# Nanobody substitutions against pyridoxamine 5'-phosphate oxidase

The target is pyridoxamine 5'-phosphate oxidase from Streptomycetaceae: MEFEGRAALALLGRVRYGRLALTRGALPYIAVARHVVTDDSVLIRTDRSWGVDGTVVAYQADDLEAGWAVQFLGTARAFHPSTAQQALFGTDRQNDTSREPGHVYVRLDPRVHHRNDLASAW

The starting nanobody and first template, numbered sequentially rather than by an antibody scheme: QVQLQESGGGLVQAGGSLRLSCAASGNTDGIIFMGWYRQAPGKERELVAGIFEGVGAQYADSVKGRFTISRDNAKNTVYLQMNSLKPEDTAVYYCAVGNLGSGRSGRLYRYWGQGTQVTVSS

All structures and outcomes here are computed predictions, not laboratory measurements.

## 1. Ser105→Asp

Ser105, in the nanobody's CDR3, brushes the target's Ala66, Gly67 and Ala119. With aspartate there, the variant scores below the template. It has no reliable modelled pose, though a negative charge may be unwelcome near the target's acidic Glu65 and Asp117.

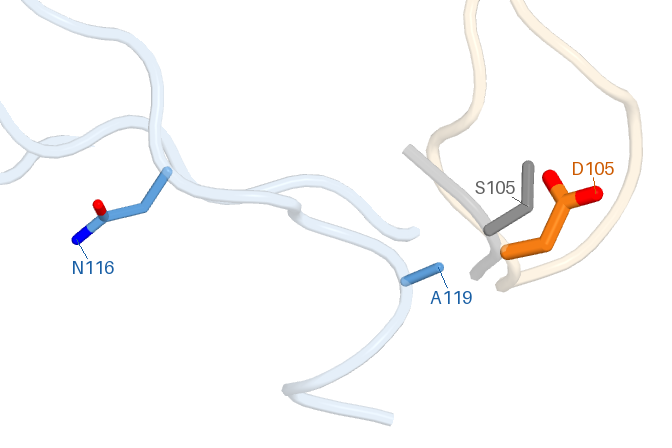
Ser105→Asp near Asn116 and Ala119, with the old side chain gray, the new one orange and target residues blue. Only one of the repeated predictions is pictured each time, with dashes for its possible hydrogen bonds; the text counts only contacts that most of the models share.

## 2. Ile32→Phe

In CDR1, Ile32 rests against the target's helical Ala7, Ala10 and Leu11. The substitution is predicted to weaken binding sharply, and the nanobody's placement becomes uncertain. Both side chains are hydrophobic, so the trouble is probably the size and rigidity of the ring.

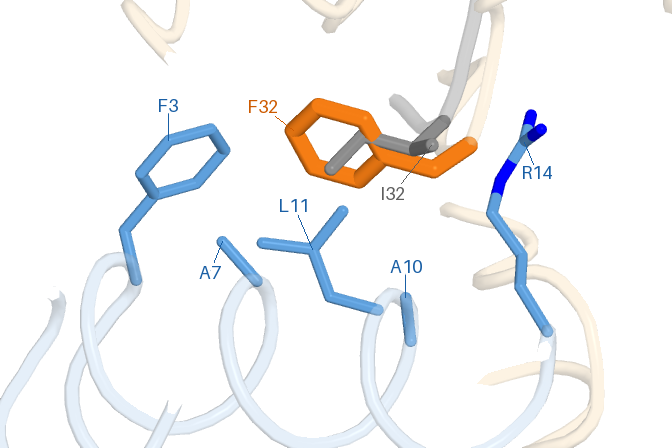
Ile32→Phe with target residues Ala7, Ala10, Leu11 and Arg14.

## 3. Phe52→Leu

Phe52 of CDR2 covers the target's Phe3, Arg6 and Ala7. The leucine variant falls far below the template and yields no trustworthy pose. A flat aromatic face can lie against both a phenyl ring and an arginine, which leucine probably does less well.

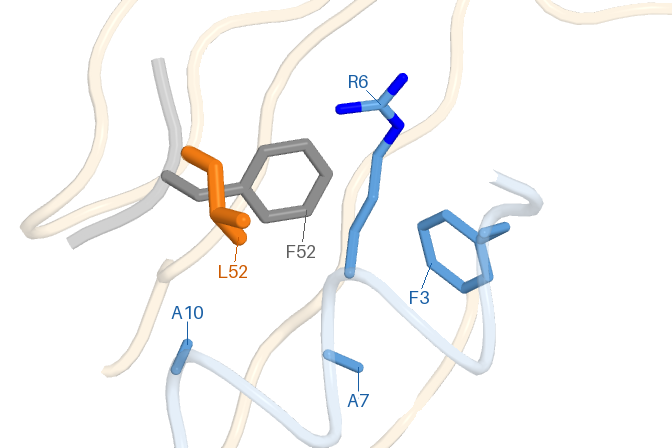
Phe52→Leu beside the target's Phe3, Arg6 and Ala7.

## 4. Gly30→Glu and Val55→Trp

Gly30 in CDR1 grazes the target's Arg14, while Val55 in CDR2 nestles against its Leu9, Ala10 and Asp39. Together, the substitutions underperform in silico, with no dependable pose. Tryptophan may be too bulky, or the loop may need glycine's flexibility; the effects cannot be separated.

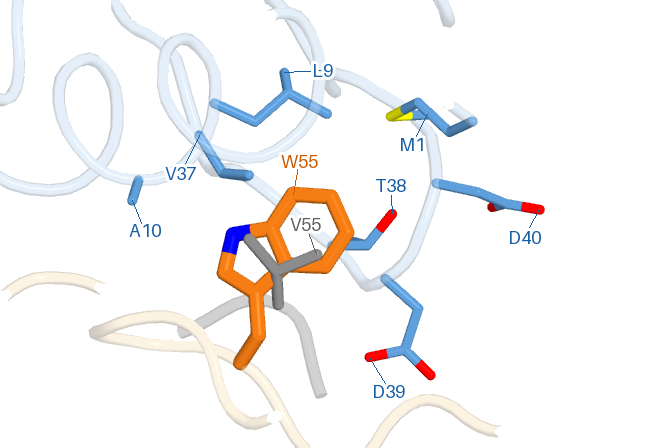
Val55→Trp among target residues including Leu9, Ala10 and Asp39.

## 5. Leu108→Asn

CDR3's Leu108 makes only glancing contact with the target's Phe3 and Ala7. Asparagine scores below the template and leaves the docking unresolved. Such light contacts explain little, although a polar amide may suit this hydrophobic neighbourhood poorly.

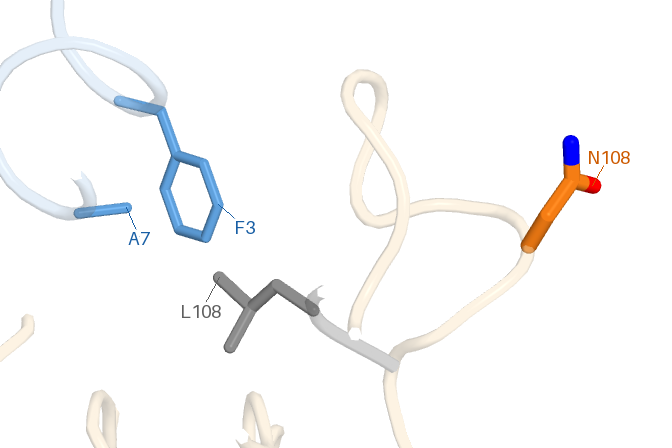
Leu108→Asn near the target's Phe3 and Ala7, with the variant overlaid on the template's pose.

## 6. Ile32→Leu and Gly54→Asn

Ile32 sits against the target's Ala7, Ala10 and Leu11, and Gly54 of CDR2 skims its Val37 and Asp39. The pair outperforms the template in silico, and both substitutions carry forward.

Leu32 keeps Ala10 and Leu11 but trades Ala7 for Arg14. Asn54 lightly touches the target's Gly13 and Val37, and the nanobody's Val55 gains contact with target Arg6. CDR2 may be settling closer to the helix, but neither substitution can take the credit alone.

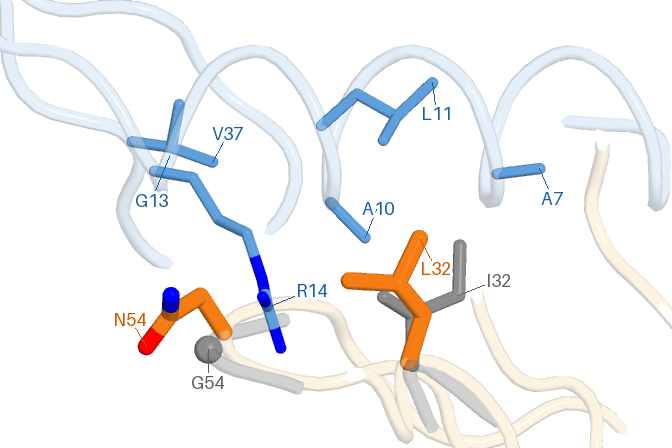
Ile32→Leu and Gly54→Asn with the target's Ala10, Leu11, Gly13, Arg14 and Val37.

## 7. Gly98→Val

Gly98, early in CDR3, has no lasting contact with the target. Valine is predicted to strengthen binding, and this variant becomes the template.

Val98 meets the target's Phe3, plausibly filling a gap beside the ring with hydrophobic surface. Elsewhere, the nanobody's Asn54 gains a hydrogen bond to the backbone of target Ala10, and Leu32 shifts from target Arg14 to Ala7. A backbone hydrogen bond to Arg14 passes from the nanobody's Asp29 to Gly30, while Gly56 loses its bond to target Arg6.

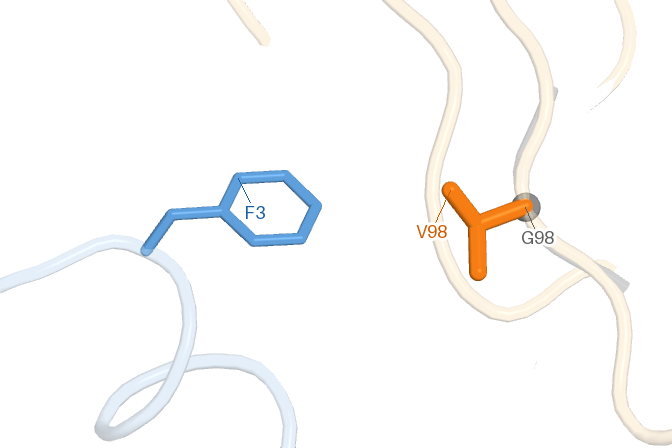
Gly98→Val next to the target's Phe3.

## 8. Phe33→Ile

Phe33 in CDR1 also leans on the target's Phe3. With isoleucine, the design scores below the template.

Ile33 reaches both Phe3 and Ala7, but the nanobody's Leu32 loses Ala7 and its Phe52 loses target Ala10. Other contacts form, including Leu100 with target Leu11, yet the likely lesson is that they do not replace a pairing of aromatic rings.

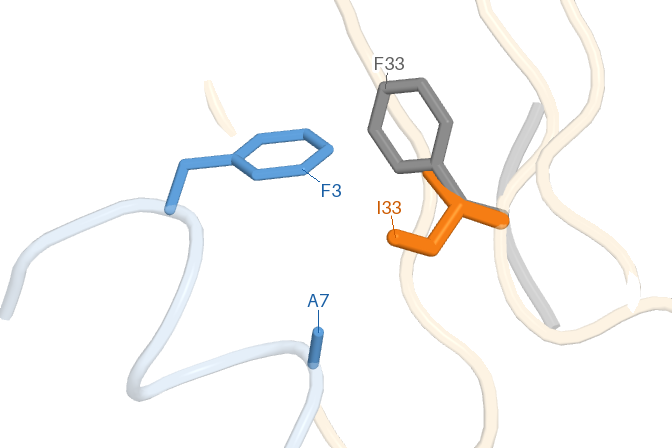
Phe33→Ile beside the target's Phe3 and Ala7.

## 9. Ser105→Ala and Arg110→Ser

In CDR3, Ser105 lies loosely along the target's Ala66, Gly67 and Asp117 to Ala119, while Arg110 presses against its Phe3. This variant underperforms by a wide margin in silico.

Ala105 remains in faint contact, and Ser110 has no consistent partner. Losing arginine's long side chain from the Phe3 ring is a plausible cause, though the missing serine hydroxyl could also matter.

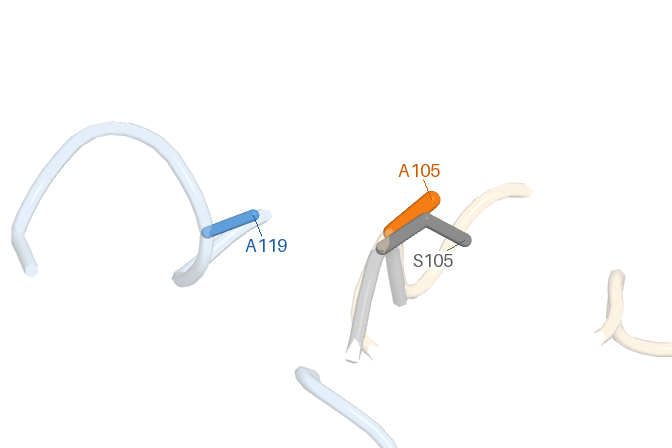
Ser105→Ala near the target's Ala119.

## 10. Leu32→Ile

Leu32 contacts the target's Ala7, Ala10 and Leu11. Restoring the original isoleucine scores above the template, so the reversion is kept.

Ile32 touches Ala7 and Ala10, the backbone bond to target Arg14 returns from Gly30 to Asp29, and the nanobody's Phe52 loses Ala10. These contacts do not explain the gain, though isoleucine's branching near the backbone may suit the loop. The result suggests that Asn54 drove the improvement in variant 6.

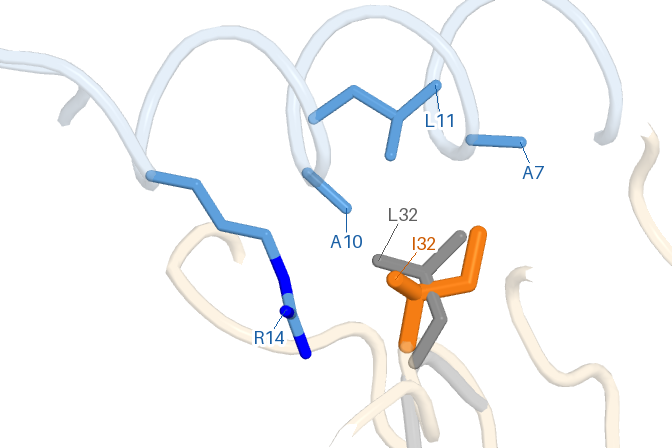
Leu32→Ile with target residues Ala7, Ala10, Leu11 and Arg14.

## 11. Asn54→Leu

Asn54 now lies against the target's Gly13 and hydrogen-bonds to the backbone at Ala10 and Gly13. Leucine is predicted to weaken binding.

Leu54 still touches Gly13 and forms a backbone hydrogen bond with target Asp39, but its side chain cannot replace the amide's bonds, which probably accounts for the drop. Farther away, the nanobody's Arg104 loses its salt bridge to target Glu65, and Ser105 its backbone bond to target Ala119.

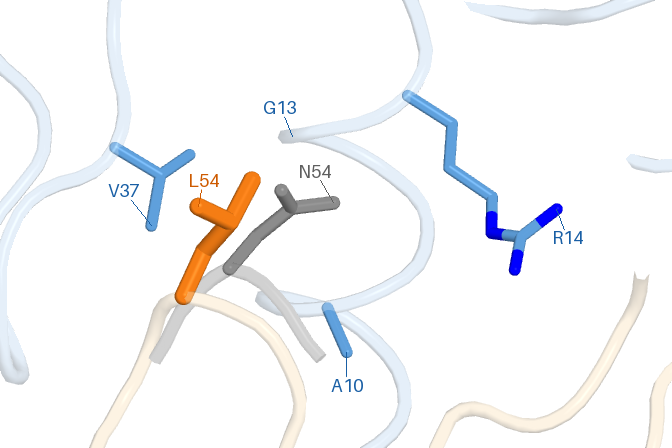
Asn54→Leu near the target's Ala10, Gly13, Arg14 and Val37.

## 12. Val55→Tyr and Ser105→His

Val55 fits against the target's Arg6, Leu9 and Ala10, and Ser105 forms backbone-to-backbone hydrogen bonds with its Leu118 and Ala119. The double substitution scores below the template.

Tyr55 hydrogen-bonds to the Arg6 backbone and reaches target Asp39, but gives up Ala10. His105 loses serine's backbone bonds and only skims the surface. Either ring could be too large for a close approach.

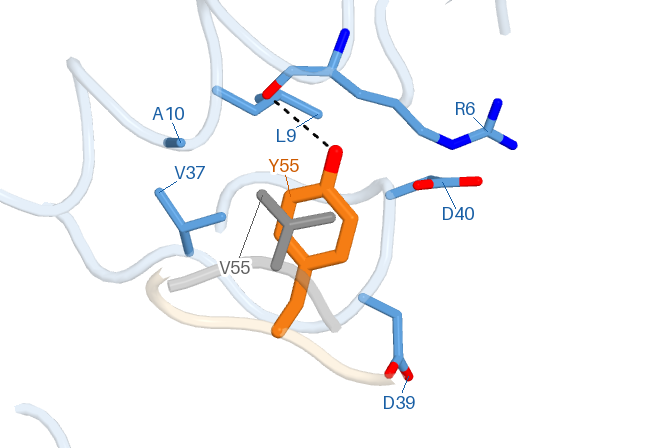
Val55→Tyr with the target's Arg6, Leu9, Ala10 and Asp39.

## 13. Ile32→Phe

In the current template, Ile32 rests on the target's Ala7 and Ala10. Phenylalanine again scores far lower.

Phe32 touches the same alanines, but its surroundings shift. The nanobody's Asp29 loses its hydrogen bond to target Arg14, and Val55 and Gln58 lose, respectively, their contact and hydrogen bond with target Arg6. Phe52 gains Ala10 and Gly56 a bond to Arg6, apparently without compensating. The ring probably forces the loops into a poorer fit.

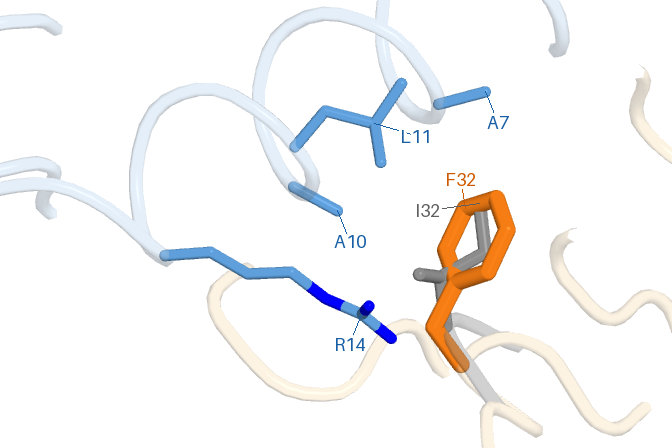
Ile32→Phe alongside the target's Ala7, Ala10, Leu11 and Arg14.

## 14. Phe52→Lys and Glu53→Gln

Phe52 spans the target's Phe3, Arg6 and Ala7, and its CDR2 neighbour Glu53 forms a salt bridge with target Arg14. Predicted binding weakens greatly, and no convincing pose emerges. The pair removes an aromatic ring and a negative charge while adding a positive one near the target's arginines, any of which could contribute.

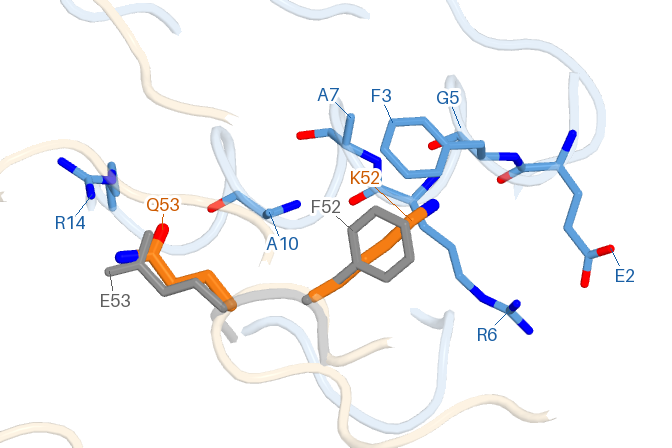
Phe52→Lys and Glu53→Gln near the target's Phe3, Arg6, Ala7 and Arg14, with the variant overlaid on the template's pose.

## 15. Gly106→Tyr

Gly106 in CDR3 shares a backbone hydrogen bond with the target's Ala66. The tyrosine variant underperforms in silico.

Tyr106 spreads over the target's Gly67, Asp117, Leu118 and Ala119, but the Ala66 bond disappears, as does the bond from the nanobody's Ser105 to Ala119. Glycine likely lets the backbones approach in a way that a large side chain prevents.

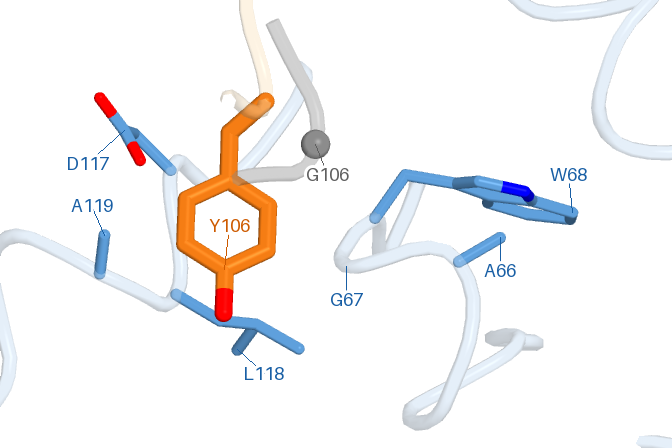
Gly106→Tyr among target residues Ala66, Gly67 and Asp117 to Ala119.

## 16. Glu53→Leu

Glu53 lies along the target's Arg14 and pairs with its charge. Leucine scores below the template.

Leu53 merely grazes target Ala10. The nanobody's Asn54 also loses its bond to Ala10, and Ser105 its bond to target Ala119. The salt bridge probably helps position CDR2 as well as attracting the arginine.

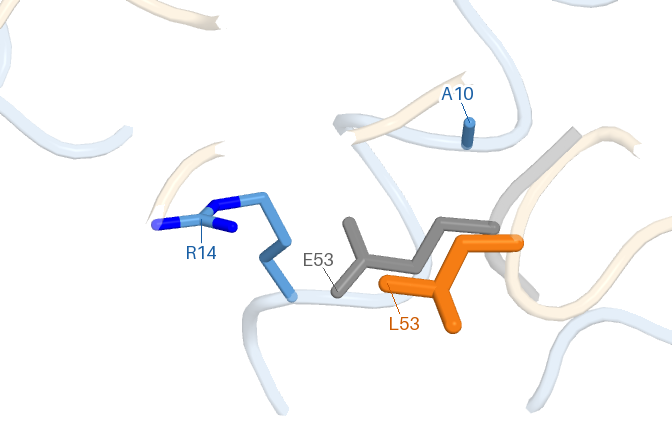
Glu53→Leu near the target's Ala10 and Arg14.

## 17. Asn54→Val

Asn54's hydrogen bonds go to the target backbone at Ala10 and Gly13. Valine is predicted to weaken binding.

Val54 contacts target Val37 instead, and the nanobody's Val55 loses Ala10. As with leucine, hydrophobic contact seems a poor exchange for bonds to the helix backbone.

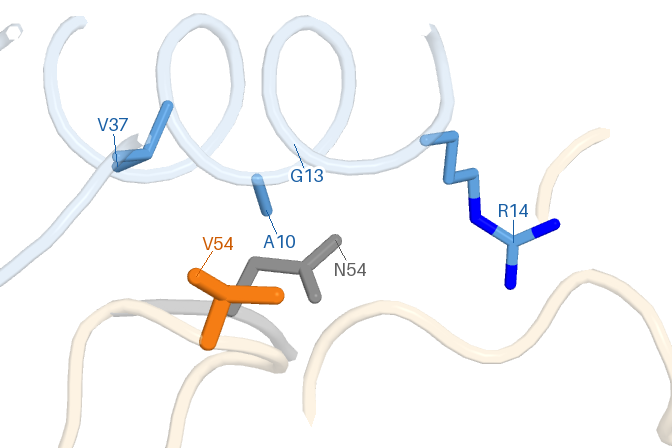
Asn54→Val with the target's Ala10, Gly13, Arg14 and Val37.

## What the target wants

The best design is variant 10, which differs from the start only by Gly54→Asn and Gly98→Val. It scores far above the starting nanobody and has a confidently predicted interface.

Its sequence is: QVQLQESGGGLVQAGGSLRLSCAASGNTDGIIFMGWYRQAPGKERELVAGIFENVGAQYADSVKGRFTISRDNAKNTVYLQMNSLKPEDTAVYYCAVVNLGSGRSGRLYRYWGQGTQVTVSS

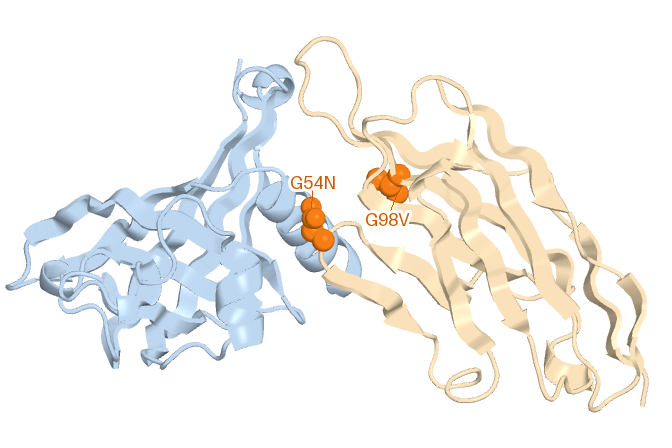
The final complex, with the target pale blue, the nanobody pale orange and side chains that differ from the start as orange spheres.

The predictions favor a closely fitted hydrophobic cover for the target's N-terminal helix. Target Phe3 is surrounded by the nanobody's Phe33, Phe52, Val98 and Arg110, with aromatic rings preferred at 33 and 52. Compact branched side chains, Ile32 and Val55, meet the helix around Ala10.

Polar partners border this patch. The nanobody's Glu53 supplies a negative charge for target Arg14, which also bonds to the backbone of Asp29 and Ile31. Asn54 offers an amide to the helix backbone, and Gln58 hydrogen-bonds to target Arg6.

In CDR3, the predictions favor keeping Ser105 and Gly106 small, with backbone bonds to the target's Leu118, Ala119 and Ala66, while Arg104 pairs with target Glu65. They disfavor rings at nanobody positions 32 and 106, hydrophobic replacements at 53 and 54, aspartate at 105 and asparagine at 108. Large rings at 55 and the loss of Arg110 also look unpromising, though each appeared only alongside another substitution.